The target is an acetyltransferase (GNAT) domain-containing protein from Actinomycetes.

Target sequence: MTTHVEDATIADAEELTRIVRTSSAYDGHYRVMVAELGIDADYLAEHLVRVARDGDGRPLGFHTVIVPGRGAEDEGELDYMFVDDAAQGRGLGRLLITDACRQARARGLRRLHVVSHPPSEGFYLSVGARRVGTVPPAGEITWSRPHLAFEL

Starting minibinder sequence: GIEELKAILAKLKAILEKIAAKAKGVKKQIREVEKQIKEIEESGDGDEEKLKALKEKLRLAKRAMRALRKLMRQPEGEYVMTDNELEREEAAQ

This is the structural model for those sequences.
Amino acid sequence: MTTHVEDATIADAEELTRIVRTSSAYDGHYRVMVAELGIDADYLAEHLVRVARDGDGRPLGFHTVIVPGRGAEDEGELDYMFVDDAAQGRGLGRLLITDACRQARARGLRRLHVVSHPPSEGFYLSVGARRVGTVPPAGEITWSRPHLAFEL
Amino acid sequence: GIEELKAILAKLKAILEKIAAKAKGVKKQIREVEKQIKEIEESGDGDEEKLKALKEKLRLAKRAMRALRKLMRQPEGEYVMTDNELEREEAAQ
């Protein structure tokens, strides 16, 4: 099967939302982070949404990038980064990050920021991010989160 | 000095907690509206106008949630830099 990354459409919204809400990466006390999140028509119209598909066109994972991410016009932020549980172990995370950085670079961005789910920090570091700060706890989020960046 | 910096940091933390509280309320609203939509769709008791209104309410709540999530991503380093800028401005007066 040939995997490729392309722009998402509204036809993907329901499946991308399912991938987010059912992700085992957020099992346990982290579930509060994703239970009410999702992708809809307004999000697709406003932000870059890229989906990795198998040869049958099924979404395997996706990323999203928002601009400006951190106030500077030439910087963006990775908002969603998810691989379907059934598609794990196939290198899709690296594929999606490579695409996100390529897309950000093509748009003239010099940096791509990530506020990482804490268990995912090791993954982002392994694909080229560096730690630049910490986001403090607030409300239902009782843990700090790494603030990472890709230099483009 | 230090007392002024502590007061500024306390105000910023209070603002963040207000944003977080509002986000929690919007999450509850999303869950409640999604439940109501599901109940109408499953029962077949479709009041088309009520269903349309609920879907619009859901759309607006999701937009609000996105904005609040972005505001809740301010890093600790950003607060410290803001404090330094305020301290420089006060010293210039």

All structures and binding effects here are model predictions, and experiments might show something different.

If the binder is given L16M, it will likely bind the target worse. Leu16, on the binder's first helix, rests against Ala138 in a target loop. The methionine candidate has no reliable placement on the target, so I can only suggest that a longer, more flexible chain fits less snugly than branched leucine. The starting sequence remains the working design.

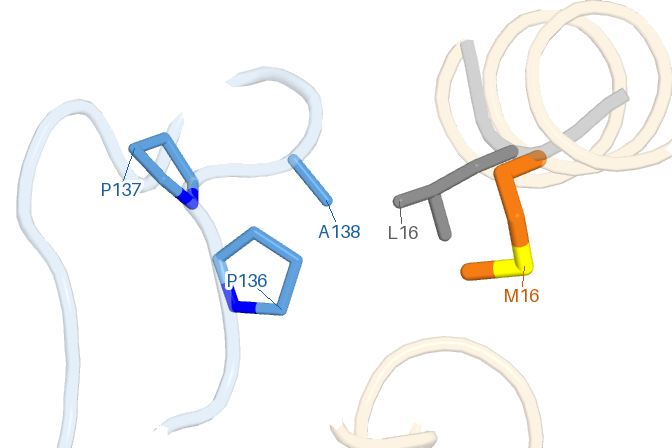
L16M with the old side chain in gray, the new one in orange, and target Pro136, Pro137 and Ala138 in blue. The close-ups each come from a single predicted structure, whose polar contacts are dashed; a bond that most other predictions lack is treated as absent in the text.

If E17K goes ahead, the working design is predicted to remain the better binder. Binder Glu17 only grazes the same target loop, from Pro137 to Gly139, yet with lysine the complex becomes uncertain. Such light contact does not explain the cost of reversing the charge. Glu17 stays.

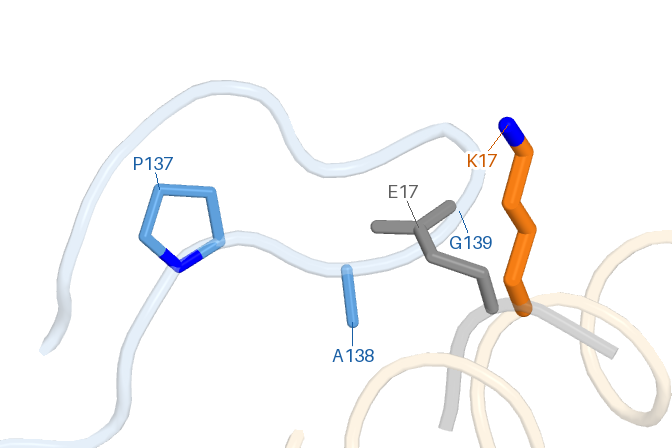
E17K beside target Pro137, Ala138 and Gly139.

Introducing R31M is expected to lower binding sharply. Arg31, on the binder's first helix, lies against target Glu36 and forms a salt bridge with it. Methionine offers a long side chain but no charge, and the candidate has no convincing docked position. The missing charge pair is the probable cause, and arginine is retained.

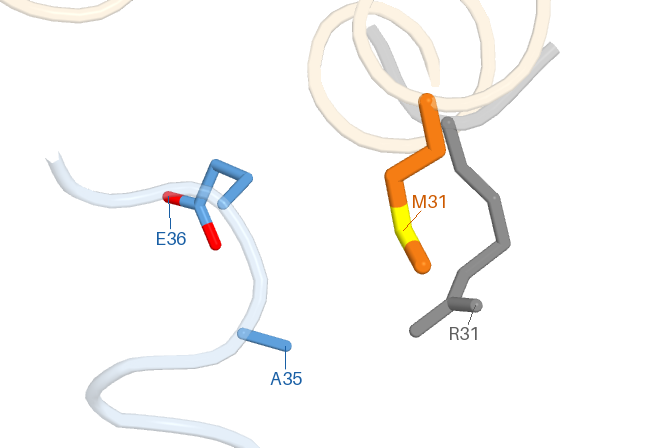
R31M with target Ala35 and Glu36.

Against the working design, A20Y likely loses on binding by a wide margin. Binder Ala20 puts its methyl group against target Ala138. No dependable complex emerges with tyrosine, presumably because helix and loop approach too closely to admit a ring. The mutation is dropped.

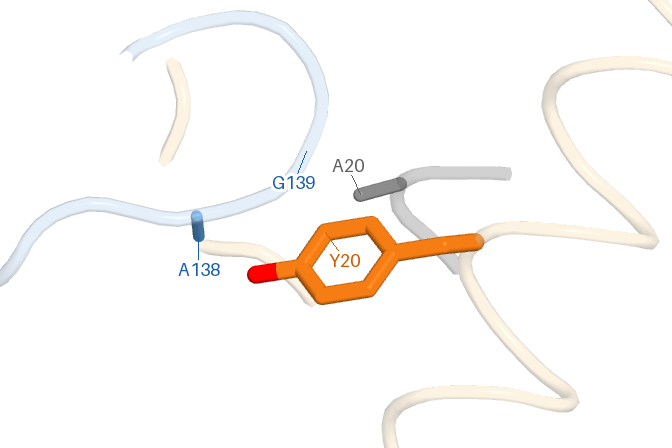
A20Y next to target Ala138 and Gly139.

If the binder undergoes K62F, its complex with the target is predicted to form more readily. Lys62, on the binder's second helix, sits near another positive charge, target Arg21. Phenylalanine instead lies against target Gly38 and Asp40, so it plausibly both relieves repulsion and adds packing. The binder shifts as well: its Arg66 loses a salt bridge to target Glu46, its Lys70 loses a hydrogen bond to the target's Pro68 backbone, and its Arg73 trades packing with target Val115 for Arg70. K62F enters the working design.

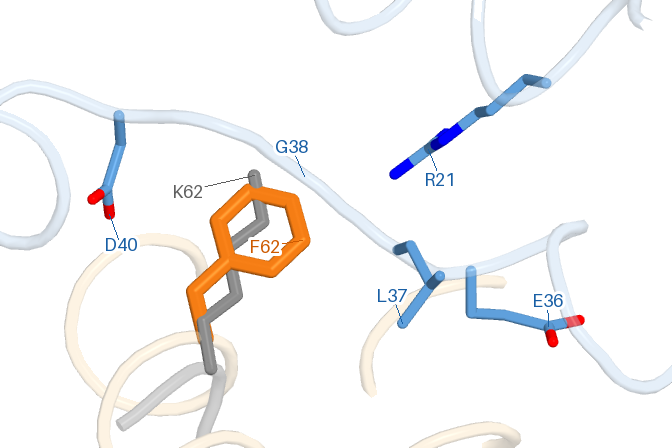
K62F among target Arg21, Glu36, Leu37, Gly38 and Asp40.

Given E17D and E85D together, the binder will likely bind the target no differently. In the working design, Glu17 hydrogen-bonds to the backbone of target Gly139, which the shorter aspartate hardly reaches in a somewhat shifted complex. Binder residue 85 has no lasting contact in either form. That hydrogen bond appears dispensable, and neither mutation is kept.

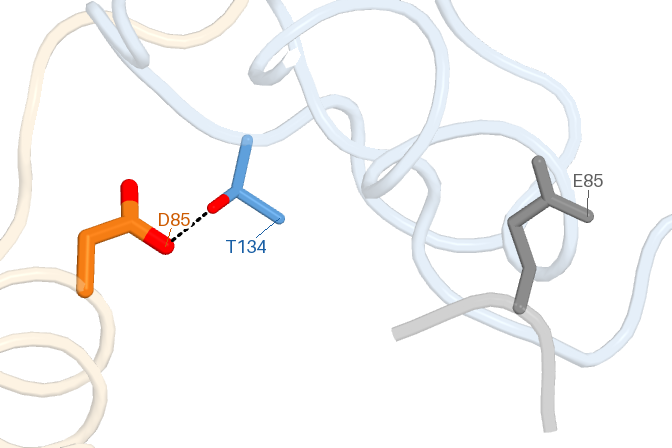
E85D near target Thr134, with the old binder superimposed on the new pose.

If I30E goes ahead, the working design is expected to be by far the better binder. Binder Ile30 leans on target Glu36, and the glutamate candidate cannot be placed with confidence. I suspect it both sacrifices nonpolar packing and sets one carboxylate against another. Ile30 stays.

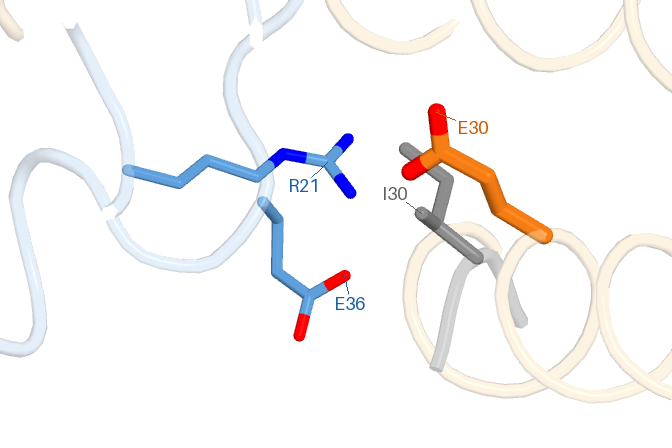
I30E with target Arg21 and Glu36.

Introducing M65L is predicted to raise binding. Met65, on the binder's second helix, has no persistent contact with the target, while leucine just brushes target Glu36 and Leu37 as the binder shifts. Leucine may help seat the helix, though these contacts are too slight to account for the gain. M65L joins K62F in the working design.

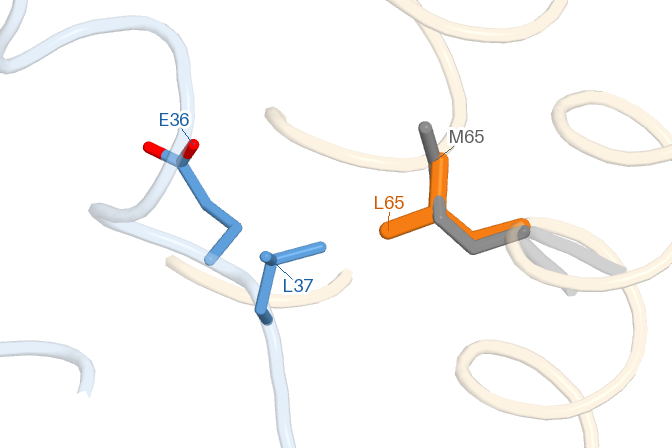
M65L beside target Glu36 and Leu37.

Against the working design, I30Y with R66Y likely loses heavily on binding. The pair replaces binder Ile30, which touches target Glu36, and binder Arg66, which pairs with target Asp40 and lies against Tyr43. No trustworthy arrangement results. Either ring could crowd the interface, but their effects cannot be separated, and both are set aside.

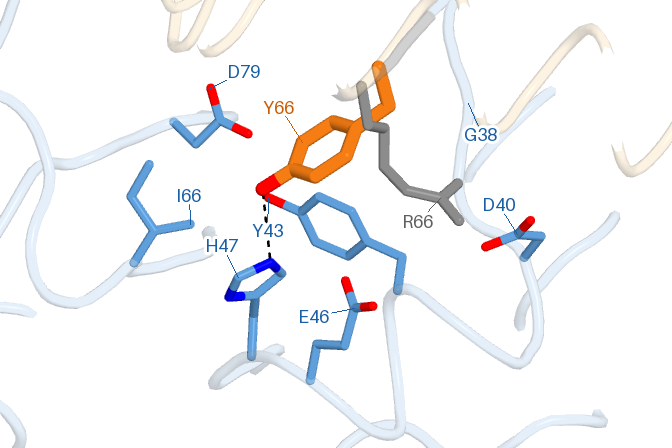
R66Y with surrounding target residues, including Asp40, Tyr43 and Glu46.

If the binder undergoes R31N, the modelled complex forms far less readily. Asparagine is short and neutral, a poor stand-in for binder Arg31 in its salt bridge with target Glu36, and the docking becomes uncertain. With polar and nonpolar replacements both faring badly, the site seems to need positive charge with reach. Arg31 remains.

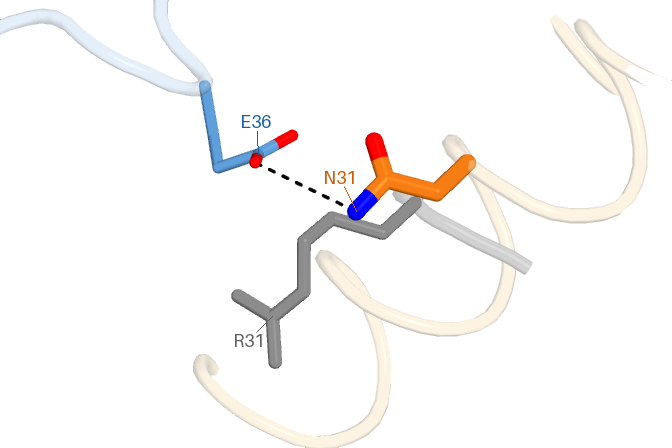
R31N and target Glu36.

If the binder is given L65R and R66I, it will likely bind much worse. The first puts a long, charged side chain where binder Leu65 skims target Glu36 and Leu37. The second removes the binder's salt bridge to target Asp40 and brings a beta-branched residue into the helix. With no settled complex to inspect, I cannot apportion the loss. Neither is carried forward.

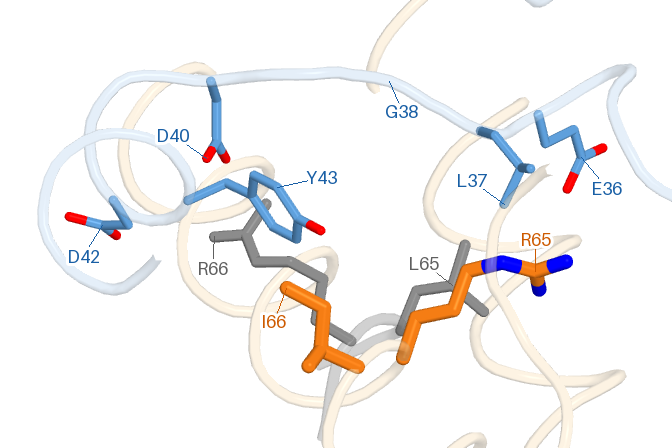
L65R and R66I with target Glu36, Leu37, Gly38, Asp40, Asp42 and Tyr43.

If R59Y goes ahead, the working design is predicted to remain much the stronger binder. Arg59, on the binder's second helix, lies along target Asp42 and pairs with its charge. Tyrosine cannot make that salt bridge, which may be why this candidate lacks a well-defined position on the target. Arg59 is kept.

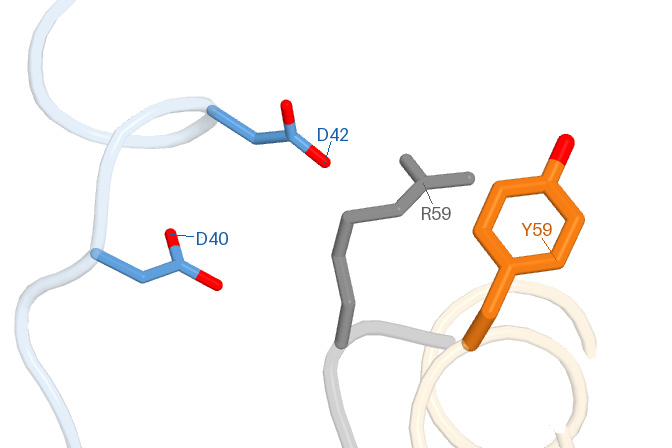
R59Y near target Asp40 and Asp42, with the candidate superimposed on the earlier design's pose.

Introducing R69S is expected to leave binding intact. Binder Arg69 contacts target Leu37 and forms a salt bridge with Asp79, and serine maintains neither. Nearby, binder Arg73 picks up target Gly69 and loses a backbone hydrogen bond with target Arg70. Some salt bridges seem expendable, in this case perhaps because Arg73 also pairs with Asp79. Without a gain, the working design is unchanged.

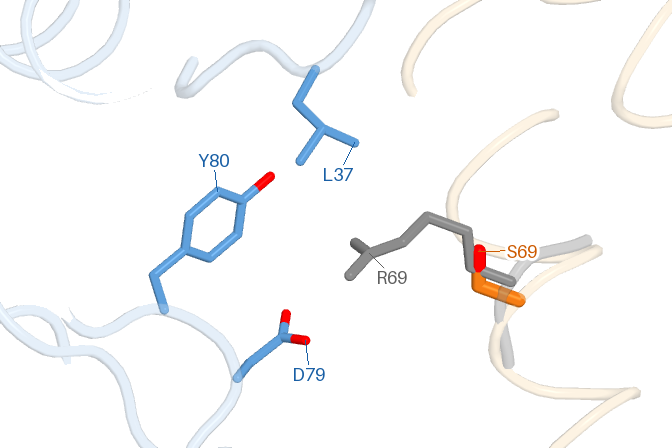
R69S with target Leu37, Asp79 and Tyr80.

Against the working design, R73Q likely ties on binding. Binder Arg73 touches target Ile66 and Arg70 and pairs with Asp79. Glutamine gives up the salt bridge, preserves the backbone hydrogen bond with target Arg70 and meets target Val115, with the binder in a different pose. The new arrangement may compensate, or binder Arg69 may supply enough charge here. Arg73 stays.

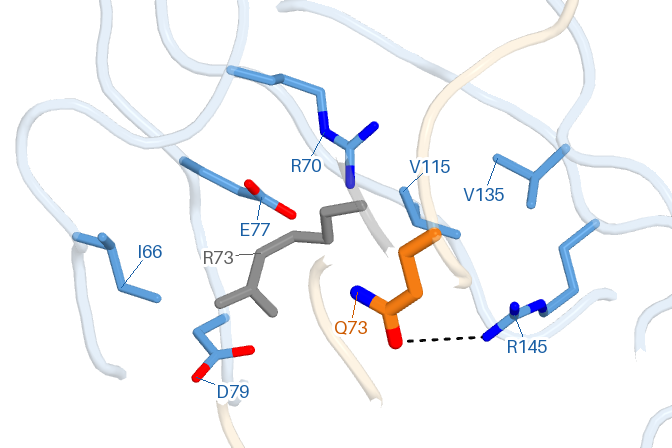
R73Q amid target residues including Ile66, Arg70, Asp79 and Val115.

If the binder undergoes E3P, the complex is predicted to form just as readily. Position 3 makes no sustained target contact with either side chain. Proline usually disrupts a helix but is often tolerated in the first turn, which probably applies here. The mutation is not taken up.

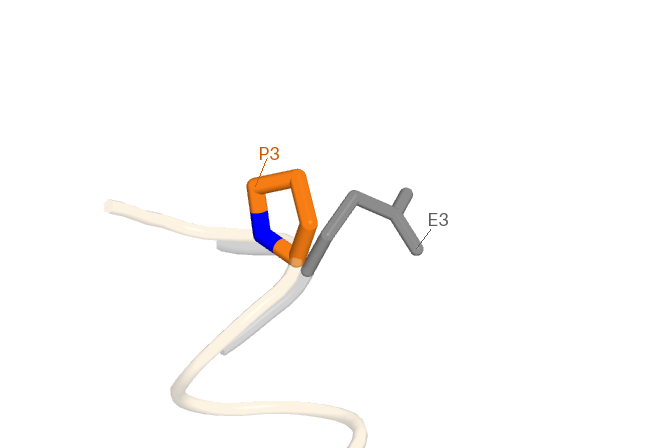
E3P on the binder, with no target residue near enough to draw.

Given R66N and G77Y together, the binder will likely bind the target far better. Binder Asn66 gives up arginine's salt bridge to target Asp40 and only grazes Tyr43. Binder Tyr77, where glycine had no stable contact, now lies against target Arg70, Gly71 and His147. On the first helix, Lys13 and Leu16 gain packing with target Pro136, and Glu17 with target Ala138, while the backbone hydrogen bond between binder Arg73 and target Arg70 is lost. The added aromatic surface is a tempting explanation, but a smaller residue at 66 could also let the binder settle, and neither mutation is tested alone. Both enter the working design.

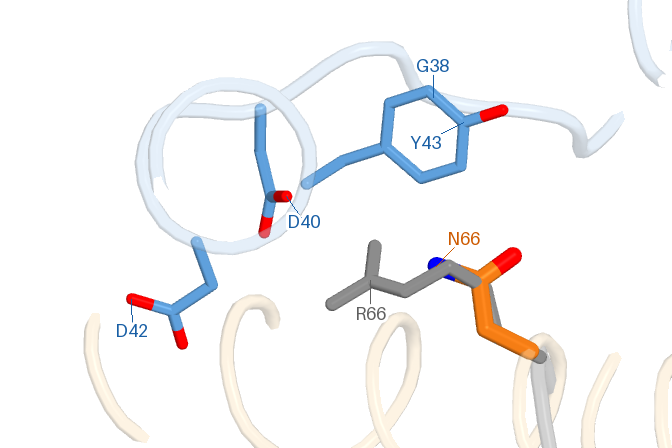
R66N with target Gly38, Asp40, Asp42 and Tyr43.

If K24N goes ahead, the working design is expected to be matched as a binder. Binder Lys24 rests on target Glu140 without a salt bridge, and asparagine does the same, suggesting that the charge matters little here. Lys24 is retained.

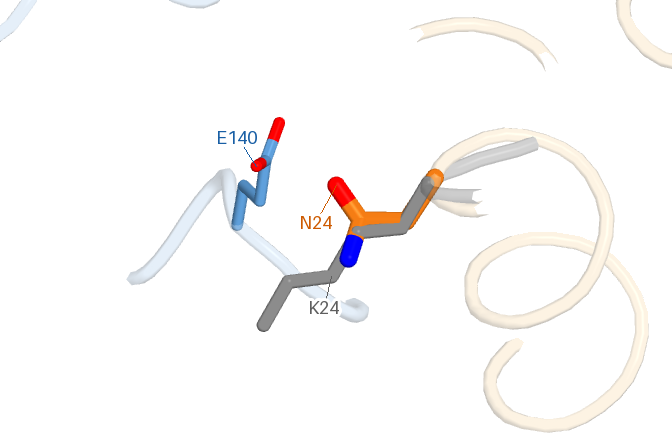
K24N beside target Glu140.

The best design overall carries K62F, M65L, R66N and G77Y. It is predicted to bind far better than the start, and its interface is modelled with confidence.

Final sequence: GIEELKAILAKLKAILEKIAAKAKGVKKQIREVEKQIKEIEESGDGDEEKLKALKEKLRLAFRALNALRKLMRQPEYEYVMTDNELEREEAAQ

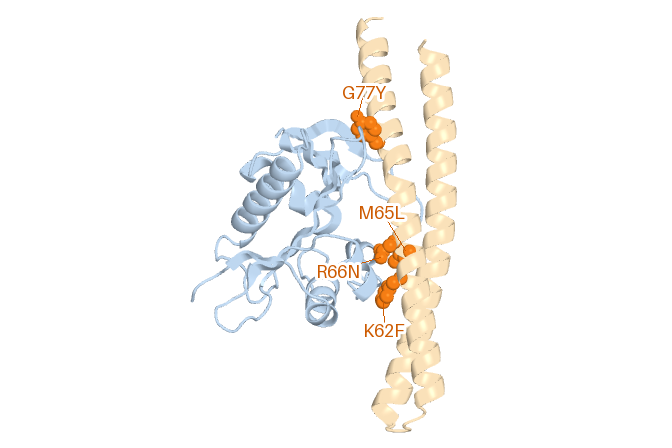
The whole final complex, with the target in pale blue, the binder in pale orange, and side chains that differ from the start as orange spheres.

For this target, the predictions favor a helical binder that meets particular acidic residues with long, positive side chains: Arg31 opposite target Glu36, and Arg59 opposite target Asp42. Around these they favor nonpolar residues on the binder, with Ile30 against target Glu36, Leu65 nearby, and Phe62 over target Gly38 and Asp40. Facing the target loop from Pro136 to Gly139, they prefer leucine at binder position 16, an acidic residue at 17 and a small one at 20. The largest predicted gain comes from combining a short, polar Asn66 with an aromatic Tyr77 that reaches target Arg70, Gly71 and His147.

The predictions argue against neutral replacements at binder positions 31 and 59, an acid at 30, a bulky ring at 20, methionine at 16, and lysine at 17 or 62. I30Y with R66Y and L65R with R66I are disfavored as pairs. Binder positions 3, 24 and 85 tolerate the substitutions tried, and either Arg69 or Arg73 can give up its salt bridge to target Asp79 at no evident predicted cost, although removing both is untested.